User: How does a nanobody grip a largely helical surface where greasy side chains and exposed glycines lie among lysines and glutamates? The target is a bacteriocin immunity protein from Streptococcus.

Target sequence: MTEKEFTEELVDIILSDISMEERNIIIEAKNNIENNEFFYKIIFNLKLRLGFLGIKGKLSPVTSEFYAKLLHDFPGREWGVPIRKLPKDNK

Starting nanobody: QVQLQESGGGLVQAGGSLRLSCAASGRTDNVLIMGWYRQAPGKERELVATIFLNGVTFYADSVRGRFTIARDNAKNTVYLQMNSLNPEDTAVYYCNAVRLDLEEIVIDYYWGQGTQVTVSS

In silico complex, binder last:
């Protein structure tokens, strides 16, 4: 999946029948692409924020399918290399 | 930590079936995704199927319609039913789990040791 194809998919998801919470996460990712944020950070934040919704049972089927594509297309180095831990803060 | 234990691999004739199992133990809360990958000799490891905590599934095109992934959340176990096997399905199959650590706010990946599936013609 190229960055262009990825951006087009984000737009499709934004226009889908999903929750506002899901939509805001995707819109933020699209905005970060447009502002030239490092792509690996955009992917990391998507995986984390959508994953959190998934644990709470708040992912729609469309967003769940997209999340699976994120894991497949952007698995990190060597399949399952841990994403860098964030400092413990609060939740 | 999460430990994954695979079983169910073996030798089978083309056209046959096998059922793989993978049981998760340890820190199994917040295991959002479980799934299967495979690696054939001389090839890169590839995704086969994944299943979410909520039951949504994803399949690689090469196995769609032949393989079925199912998850028993009460047992923290994932199953891969493999039907209509052909020699190109021969590989080591690895169980995978993705857990969200809500205290550290990180995404952790876990892998099994792998189970050999061999399909003879």
């Amino acid at each position: 999946m190229t960055e262009k194809e990825f951006t087009e998919e984000l737009v499709d998801i934004i226009l889908s029948d999903i929750s506002m919470e899901e939509r805001n996460i995707i819109i933020e990712a699209k905005n970060n692409i447009e502002n030239n944020e490092f792509f690996y950070k955009i992917i990391f934040n998507l995986k984390l924020r959508l994953g959190f919704l998934g644990i709470k049972g708040k992912l729609s089927p469309v967003t769940s399918e997209f999340y699976a594509k994120l894991l497949h297309d952007f698995p990190g180095r060597e399949w399952g290399v841990p994403i860098r831990k964030l400092p413990k803060d609060n939740k | 930590q999460v430990q994954l234990q695979e079983s169910g691999g073996g030798l089978v004739q083309a056209g046959g079936s096998l059922r793989l199992s993978c049981a998760a133990s340890g820190r199994t809360d917040n295991v959002l995704i479980m799934g299967w990958y495979r690696q054939a000799p001389g090839k890169e490891r590839e995704l086969v199927a994944t299943i979410f905590l909520n039951g949504v599934t994803f399949y690689a095109d090469s196995v769609r319609g032949r393989f079925t992934i199912a998850r028993d959340n009460a047992k923290n176990t994932v199953y891969l039913q493999m039907n209509s096997l052909n020699p190109e399905d021969t590989a080591v199959y690895y169980c995978n789990a993705v857990r969200l650590d809500l205290e550290e706010i990180v995404i952790d990946y876990y892998w099994g040791q792998g189970t050999q599936v061999t399909v003879s013609s």

Model: It has to cover the nonpolar patches without stranding charges away from water. Every structure and outcome here is computed, and none is confirmed by experiment. Numbering is sequential along each chain, not by an antibody scheme. Each design is compared with the reference, the best so far.

User: The binder's Val56 in CDR2 touches target Ser64. In CDR3, Ile107 touches target Lys47 and Leu48, while Tyr109 hydrogen-bonds to Lys47 and meets Leu71. With V56F, I107W and Y109V, would the complex be more or less stable?

Model: Much less stable, by prediction, with no reliable binding arrangement. Two side chains grow while another loses its ring and hydroxyl, so no single replacement can be blamed.

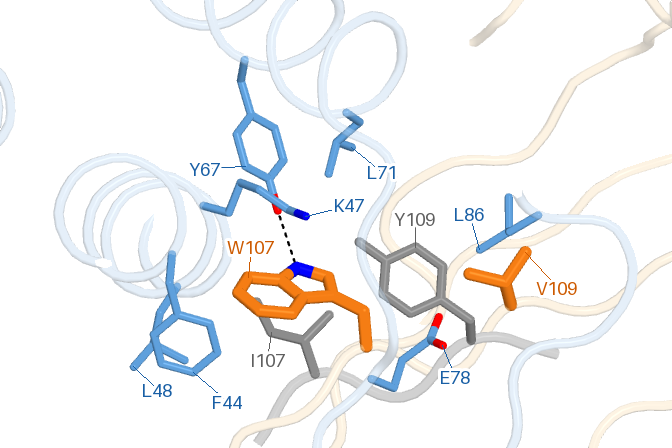
I107W and Y109V near target Lys47, Leu48 and Leu71, with old side chains gray, new ones orange and target residues blue. Here and below, any dashes link polar atoms that lie close in one sampled model; the discussion ignores those that don't recur across predictions.

User: The binder's Leu100 in CDR3 lies against target Gly51, Phe52 and Ile55. Briefly: L100T and binding?

Model: No real predicted effect, so the reference stands. Threonine keeps Gly51 and Ile55 but loses Phe52. The binder shifts, and its Leu102 and Ile105 find target Leu48 and Phe44 respectively, which may compensate.

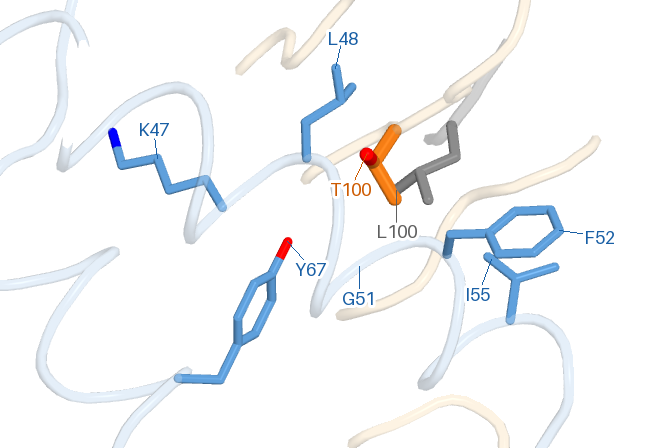
L100T beside target Gly51, Phe52 and Ile55.

User: The binder's Glu104 in CDR3 has no steady partner, and Ile107 touches target Lys47 and Leu48. Do E104Y and I107F compromise binding?

Model: No, the prediction roughly matches the reference, which stays. Tyr104 finds no partner either, while Phe107 adds target Leu71. The shifted binder gains hydrogen bonds to His72 and Ser64 but loses packing elsewhere, apparently an even trade.

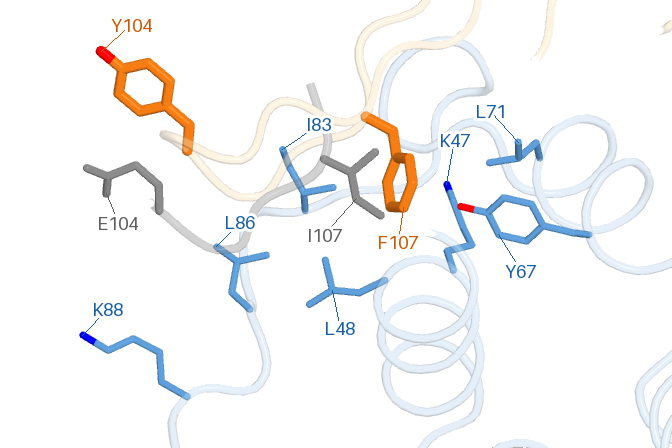
I107F and E104Y, with target Lys47, Leu48 and Leu71.

User: The binder's Leu32 in CDR1 covers target Gly51, Gly54, Ile55 and Tyr67. Glu104 is unengaged, and Tyr109 meets Lys47 and Leu71. What would you anticipate from L32F, E104D and Y109F?

Model: A predicted improvement, making this the reference. Phe32 keeps the same partners, and a flat ring plausibly suits the backbone that glycines leave exposed. Asp104 remains unengaged. Phe109 gives up the Lys47 hydrogen bond, keeps Leu71, reaches Glu78 and Trp79, and pairs its backbone with that of Glu78. The binder also shifts, letting its Asn54 hydrogen-bond to the target's Leu59 backbone. The credit belongs to the set.

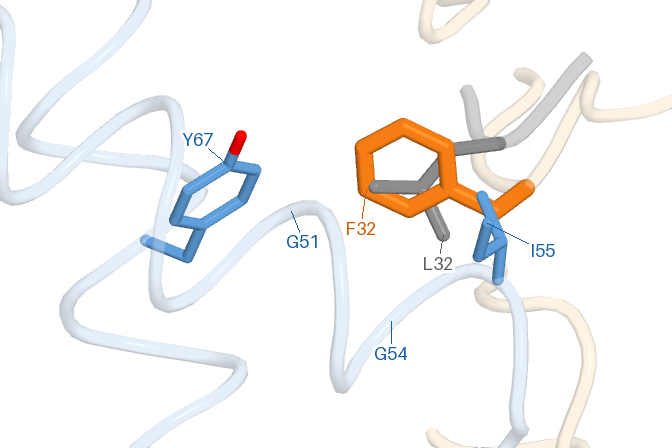
L32F among target Gly51, Gly54, Ile55 and Tyr67.

User: Binder Phe32 now covers that glycine patch, and Asp104 has no steady contact. Are F32V and D104Q expected to enhance or reduce affinity?

Model: They are expected to reduce it sharply, and no trustworthy complex emerges. Valine may be too short to cover the glycines, though its effect is not separated from that of D104Q.

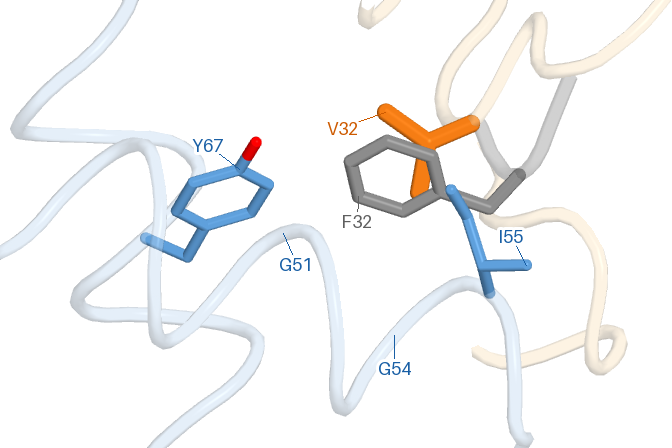
F32V facing target Gly51, Gly54, Ile55 and Tyr67.

User: The binder's Asn30 in CDR1 rests against target Ile55. Would N30G make the complex more or less stable?

Model: Less stable in the model. Glycine only grazes Ile55, and binder Ile107 loses target Leu48. Removing the side chain probably costs packing and may loosen the loop.

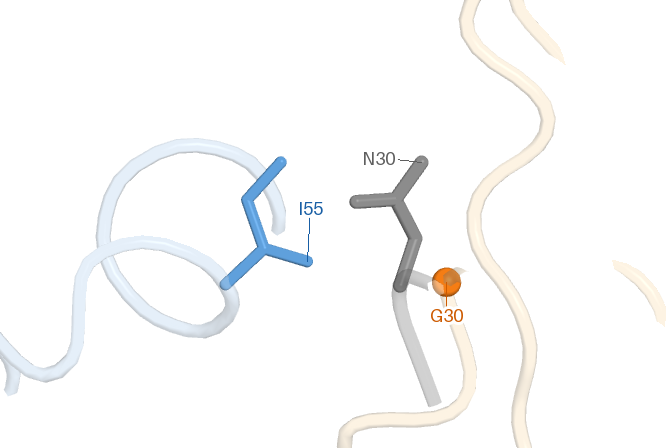
N30G next to target Ile55.

User: The binder's Ile105 in CDR3 contacts target Leu48. Briefly: I105S and binding?

Model: It improves predicted binding and becomes the reference. Serine still touches Leu48, so the contacts don't explain the gain. Perhaps a small polar residue suits a partly exposed loop position.

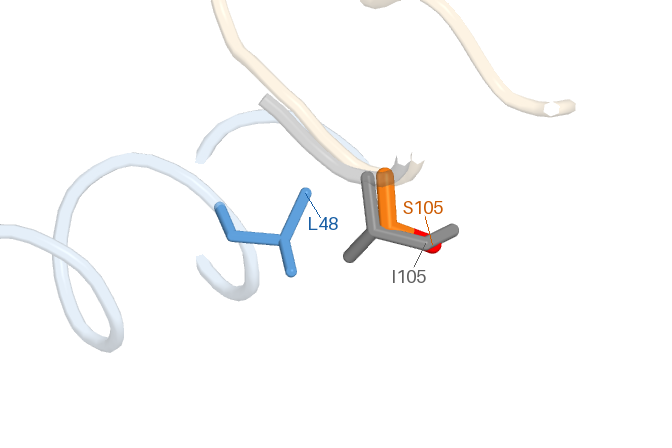
I105S near target Leu48, with the old binder laid onto the new pose.

User: In this reference, binder Phe109 has target Leu71 as its steady partner. Does F109W compromise binding?

Model: Yes, severely, according to the prediction. Tryptophan touches Leu71, Glu78 and Trp79, but the binder shifts. The larger ring may be accommodated at the expense of the overall fit, so extra contacts need not help.

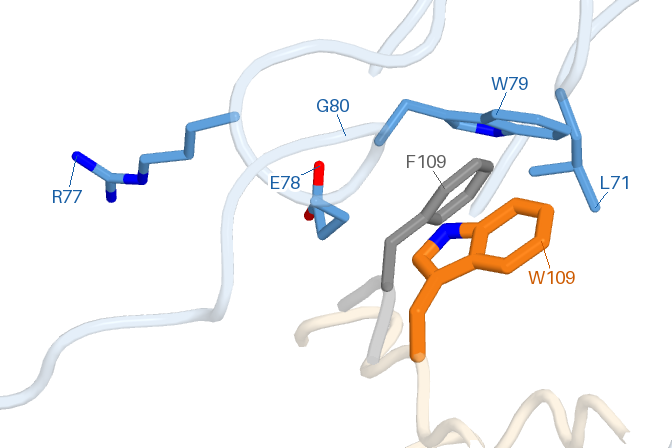
F109W beside target Leu71, Glu78 and Trp79.

User: The binder's Thr50 in CDR2 grazes target Ala68, Val106 in CDR3 touches Phe44, and Phe109 meets Leu71. What would you anticipate from T50Q, V106I and F109N?

Model: A steep predicted decline, with the binder's placement left uncertain. Asparagine is a poor chemical match for Leu71, but the two enlarged side chains could also interfere.

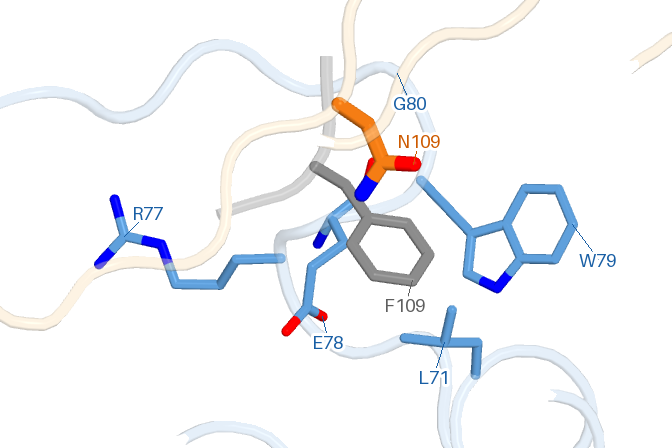
F109N near target Leu71, Glu78 and Trp79.

User: The binder's Ile33 in CDR1 leans on target Tyr67. Is I33W expected to enhance or reduce affinity?

Model: It is expected to reduce it greatly, and the model settles on no convincing arrangement. This replacement comes alone, suggesting that there is too little room for tryptophan against the target helix.

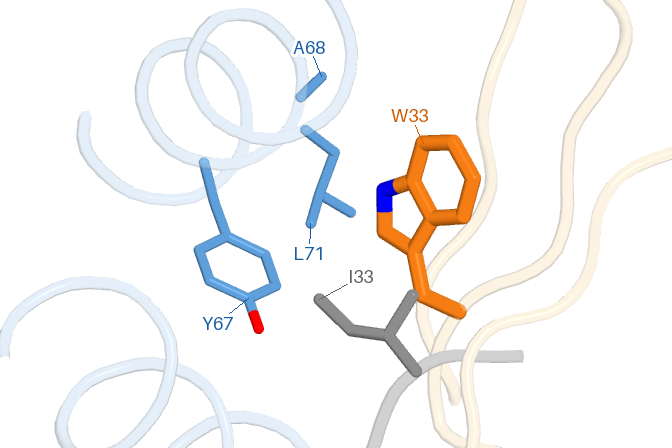
I33W facing target Tyr67, Ala68 and Leu71.

User: Binder Phe32 covers target Gly51, Gly54, Ile55 and Tyr67, and Ser105 touches Leu48. With F32Y and S105E, would the complex be more or less stable?

Model: Far less stable as modelled, without a dependable structure. Burying a hydroxyl in the glycine patch could be costly, as could placing a charge beside Leu48.

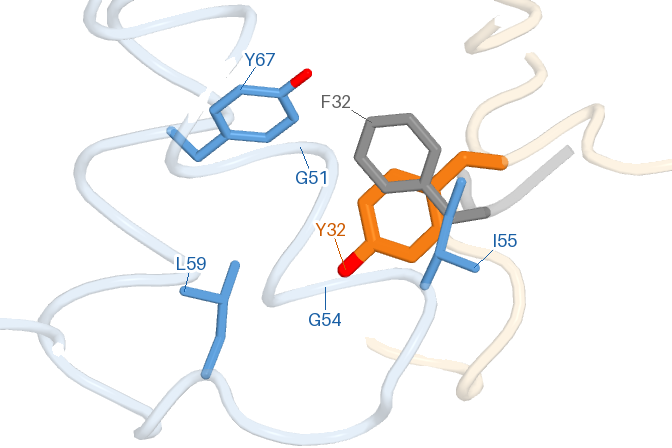
F32Y among target Gly51, Gly54, Ile55 and Tyr67.

User: Binder Leu100 now touches target Phe52 and Ile55, and Phe109 meets Leu71. Briefly: L100W with F109D, and binding?

Model: They badly impair predicted binding, leaving no credible placement. Aspartate brings a negative charge to a nonpolar contact, and tryptophan may crowd the helix. Either might suffice.

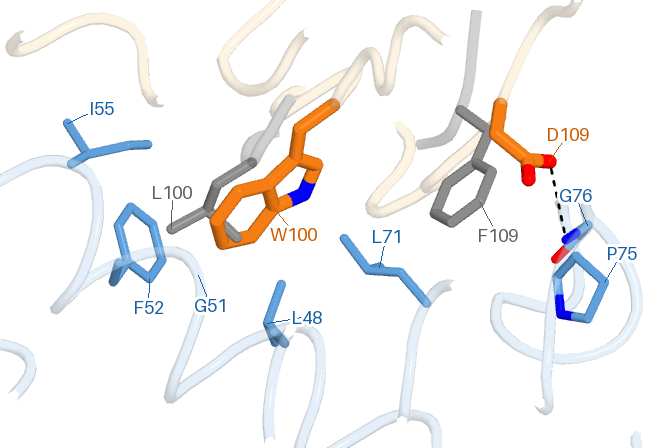
F109D and L100W, with target Phe52, Ile55 and Leu71.

User: Leu100 still touches target Phe52 and Ile55, while the binder's Asp108 in CDR3 brushes target Arg77. Do L100F and D108R compromise binding?

Model: No, they are a predicted improvement and give the new reference. Phe100 spreads across Leu48, Gly51, Phe52 and Ile55, while Arg108 only brushes Glu78. Binder Phe58 gains target Lys69, and Ser105 leaves Leu48. Fuller nonpolar coverage is a plausible cause, though the charge reversal may contribute.

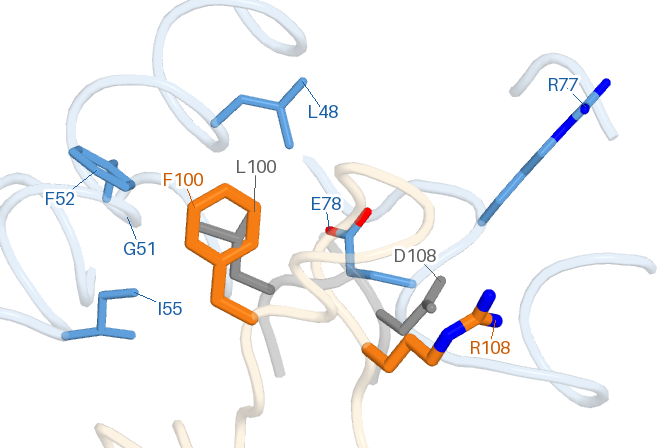
L100F and D108R, with target Leu48, Gly51, Phe52, Ile55, Arg77 and Glu78.

User: The binder's Phe58 in CDR2 lies across target Glu65, Ala68 and Lys69, and Leu102 in CDR3 touches Phe52 and Ile55. What would you anticipate from F58R and L102F?

Model: A large predicted decline, despite a new hydrogen bond from binder Asn54 to target Ser64. Phe102 keeps the leucine's partners, but Arg58 retains only Lys69, a like charge. That makes F58R the likelier culprit, although it is not isolated.

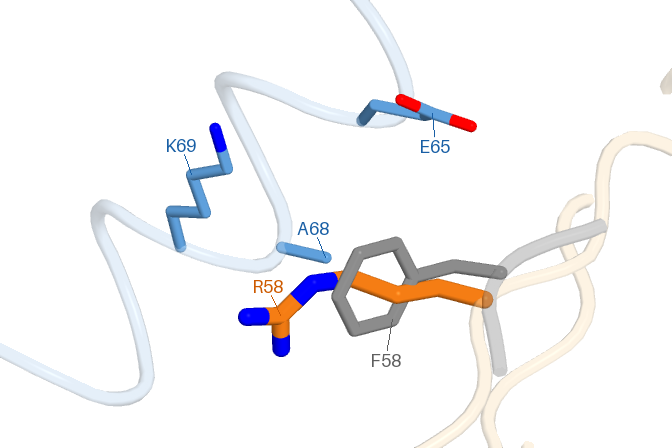
F58R near target Glu65, Ala68 and Lys69.

User: Binder Asn30 touches target Ile55, and the binder's own Phe52, in CDR2, sits against target Leu59, Ser64, Tyr67 and Ala68. Are N30A and F52Y expected to enhance or reduce affinity?

Model: They are expected to reduce it substantially, and the docking becomes unreliable. Alanine may lose packing as glycine did, and the added hydroxyl may not fit so enclosed a spot.

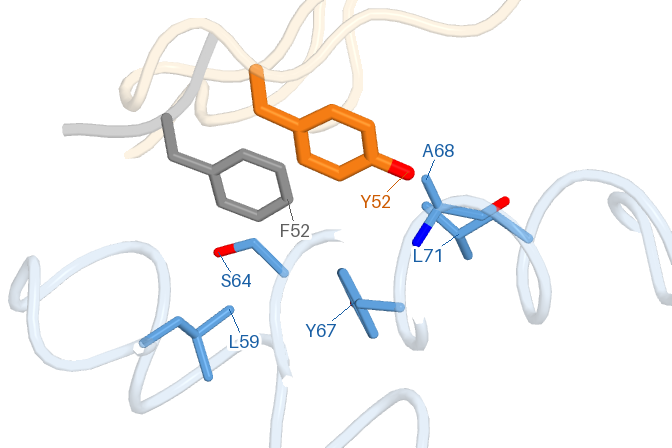
F52Y among target Leu59, Ser64, Tyr67 and Ala68.

User: The binder's Asn54 in CDR2 hydrogen-bonds to the target's Leu59 backbone, and Phe100 covers Leu48, Gly51, Phe52 and Ile55. With N54D and F100Y, would the complex be more or less stable?

Model: Much less stable in the prediction, with no well-defined complex. Aspartate's side chain cannot donate a hydrogen bond as asparagine's can, and tyrosine brings a hydroxyl to a greasy patch. Both are plausible costs.

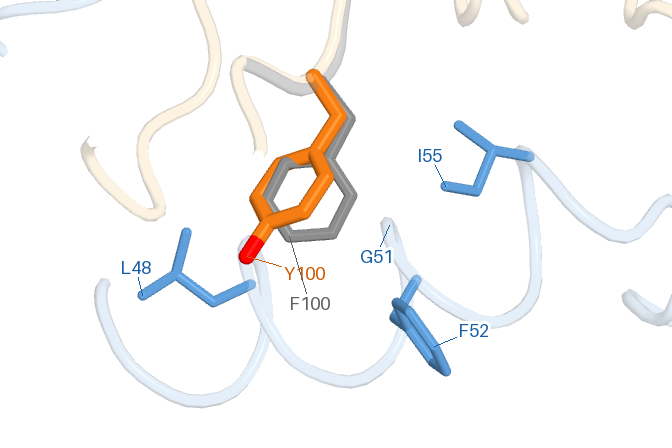
F100Y near target Leu48, Gly51, Phe52 and Ile55, with the variant laid onto the earlier design's pose.

User: Binder Phe52 contacts target Leu59, Ser64, Tyr67 and Ala68, and Val98 in CDR3 touches Leu71. Phe109 here meets Leu71, Glu78 and Trp79, with a backbone hydrogen bond to Glu78. Briefly: F52M, V98I and F109L, and binding?

Model: They strongly impair predicted binding, and no arrangement is convincing. All remain hydrophobic, so shape probably matters, whether through the lost rings or the larger Ile98.

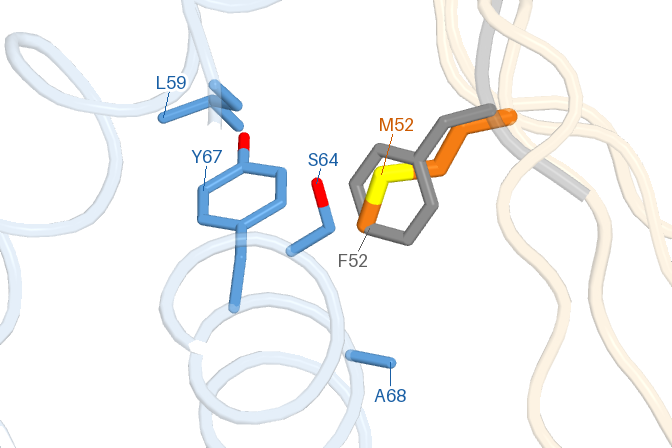
F52M beside target Leu59, Ser64, Tyr67 and Ala68.

User: Which design is best overall?

Model: The one carrying L32F, L100F, E104D, I105S, D108R and Y109F. Its predicted binding is far better than the starting nanobody's, though confidence in the modelled interface is only moderate.

Final sequence: QVQLQESGGGLVQAGGSLRLSCAASGRTDNVFIMGWYRQAPGKERELVATIFLNGVTFYADSVRGRFTIARDNAKNTVYLQMNSLNPEDTAVYYCNAVRFDLEDSVIRFYWGQGTQVTVSS

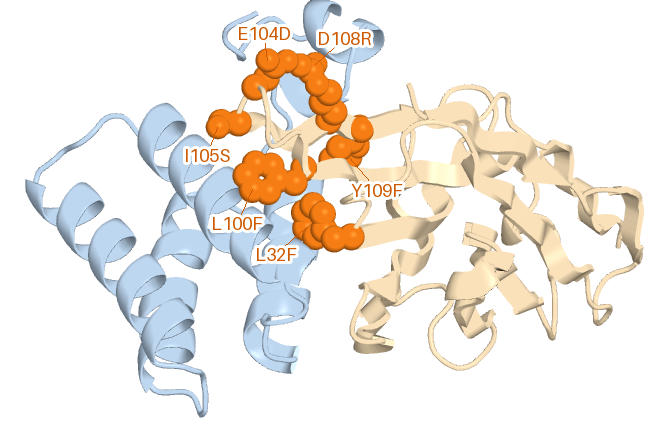
The whole final complex, with the target pale blue, the binder pale orange and side chains that differ from the start as orange spheres.

User: What does this target want from a binder?

Model: The predictions favor flat, nonpolar rings along its helices. Binder Phe32 and Phe100 cover the region around target Gly51 and Ile55, supported by Asn30 and Leu102. Binder Phe52 and Phe58 flank target Ala68, and Phe109 bridges Leu71 and Trp79. Polar anchors go to the target's backbone, from binder Asn54 to Leu59, Phe109 to Glu78 and Trp111 to Trp79. Binder position 105 does better with serine than isoleucine, while position 104 makes no steady contact.

The predictions argue against tryptophan at binder positions 33 and 109, and against glycine at 30. They also discourage tyrosine at 32, 52 and 100, and trading the interface phenylalanines for smaller or charged residues, but those cautions are less certain because the replacements came in combination.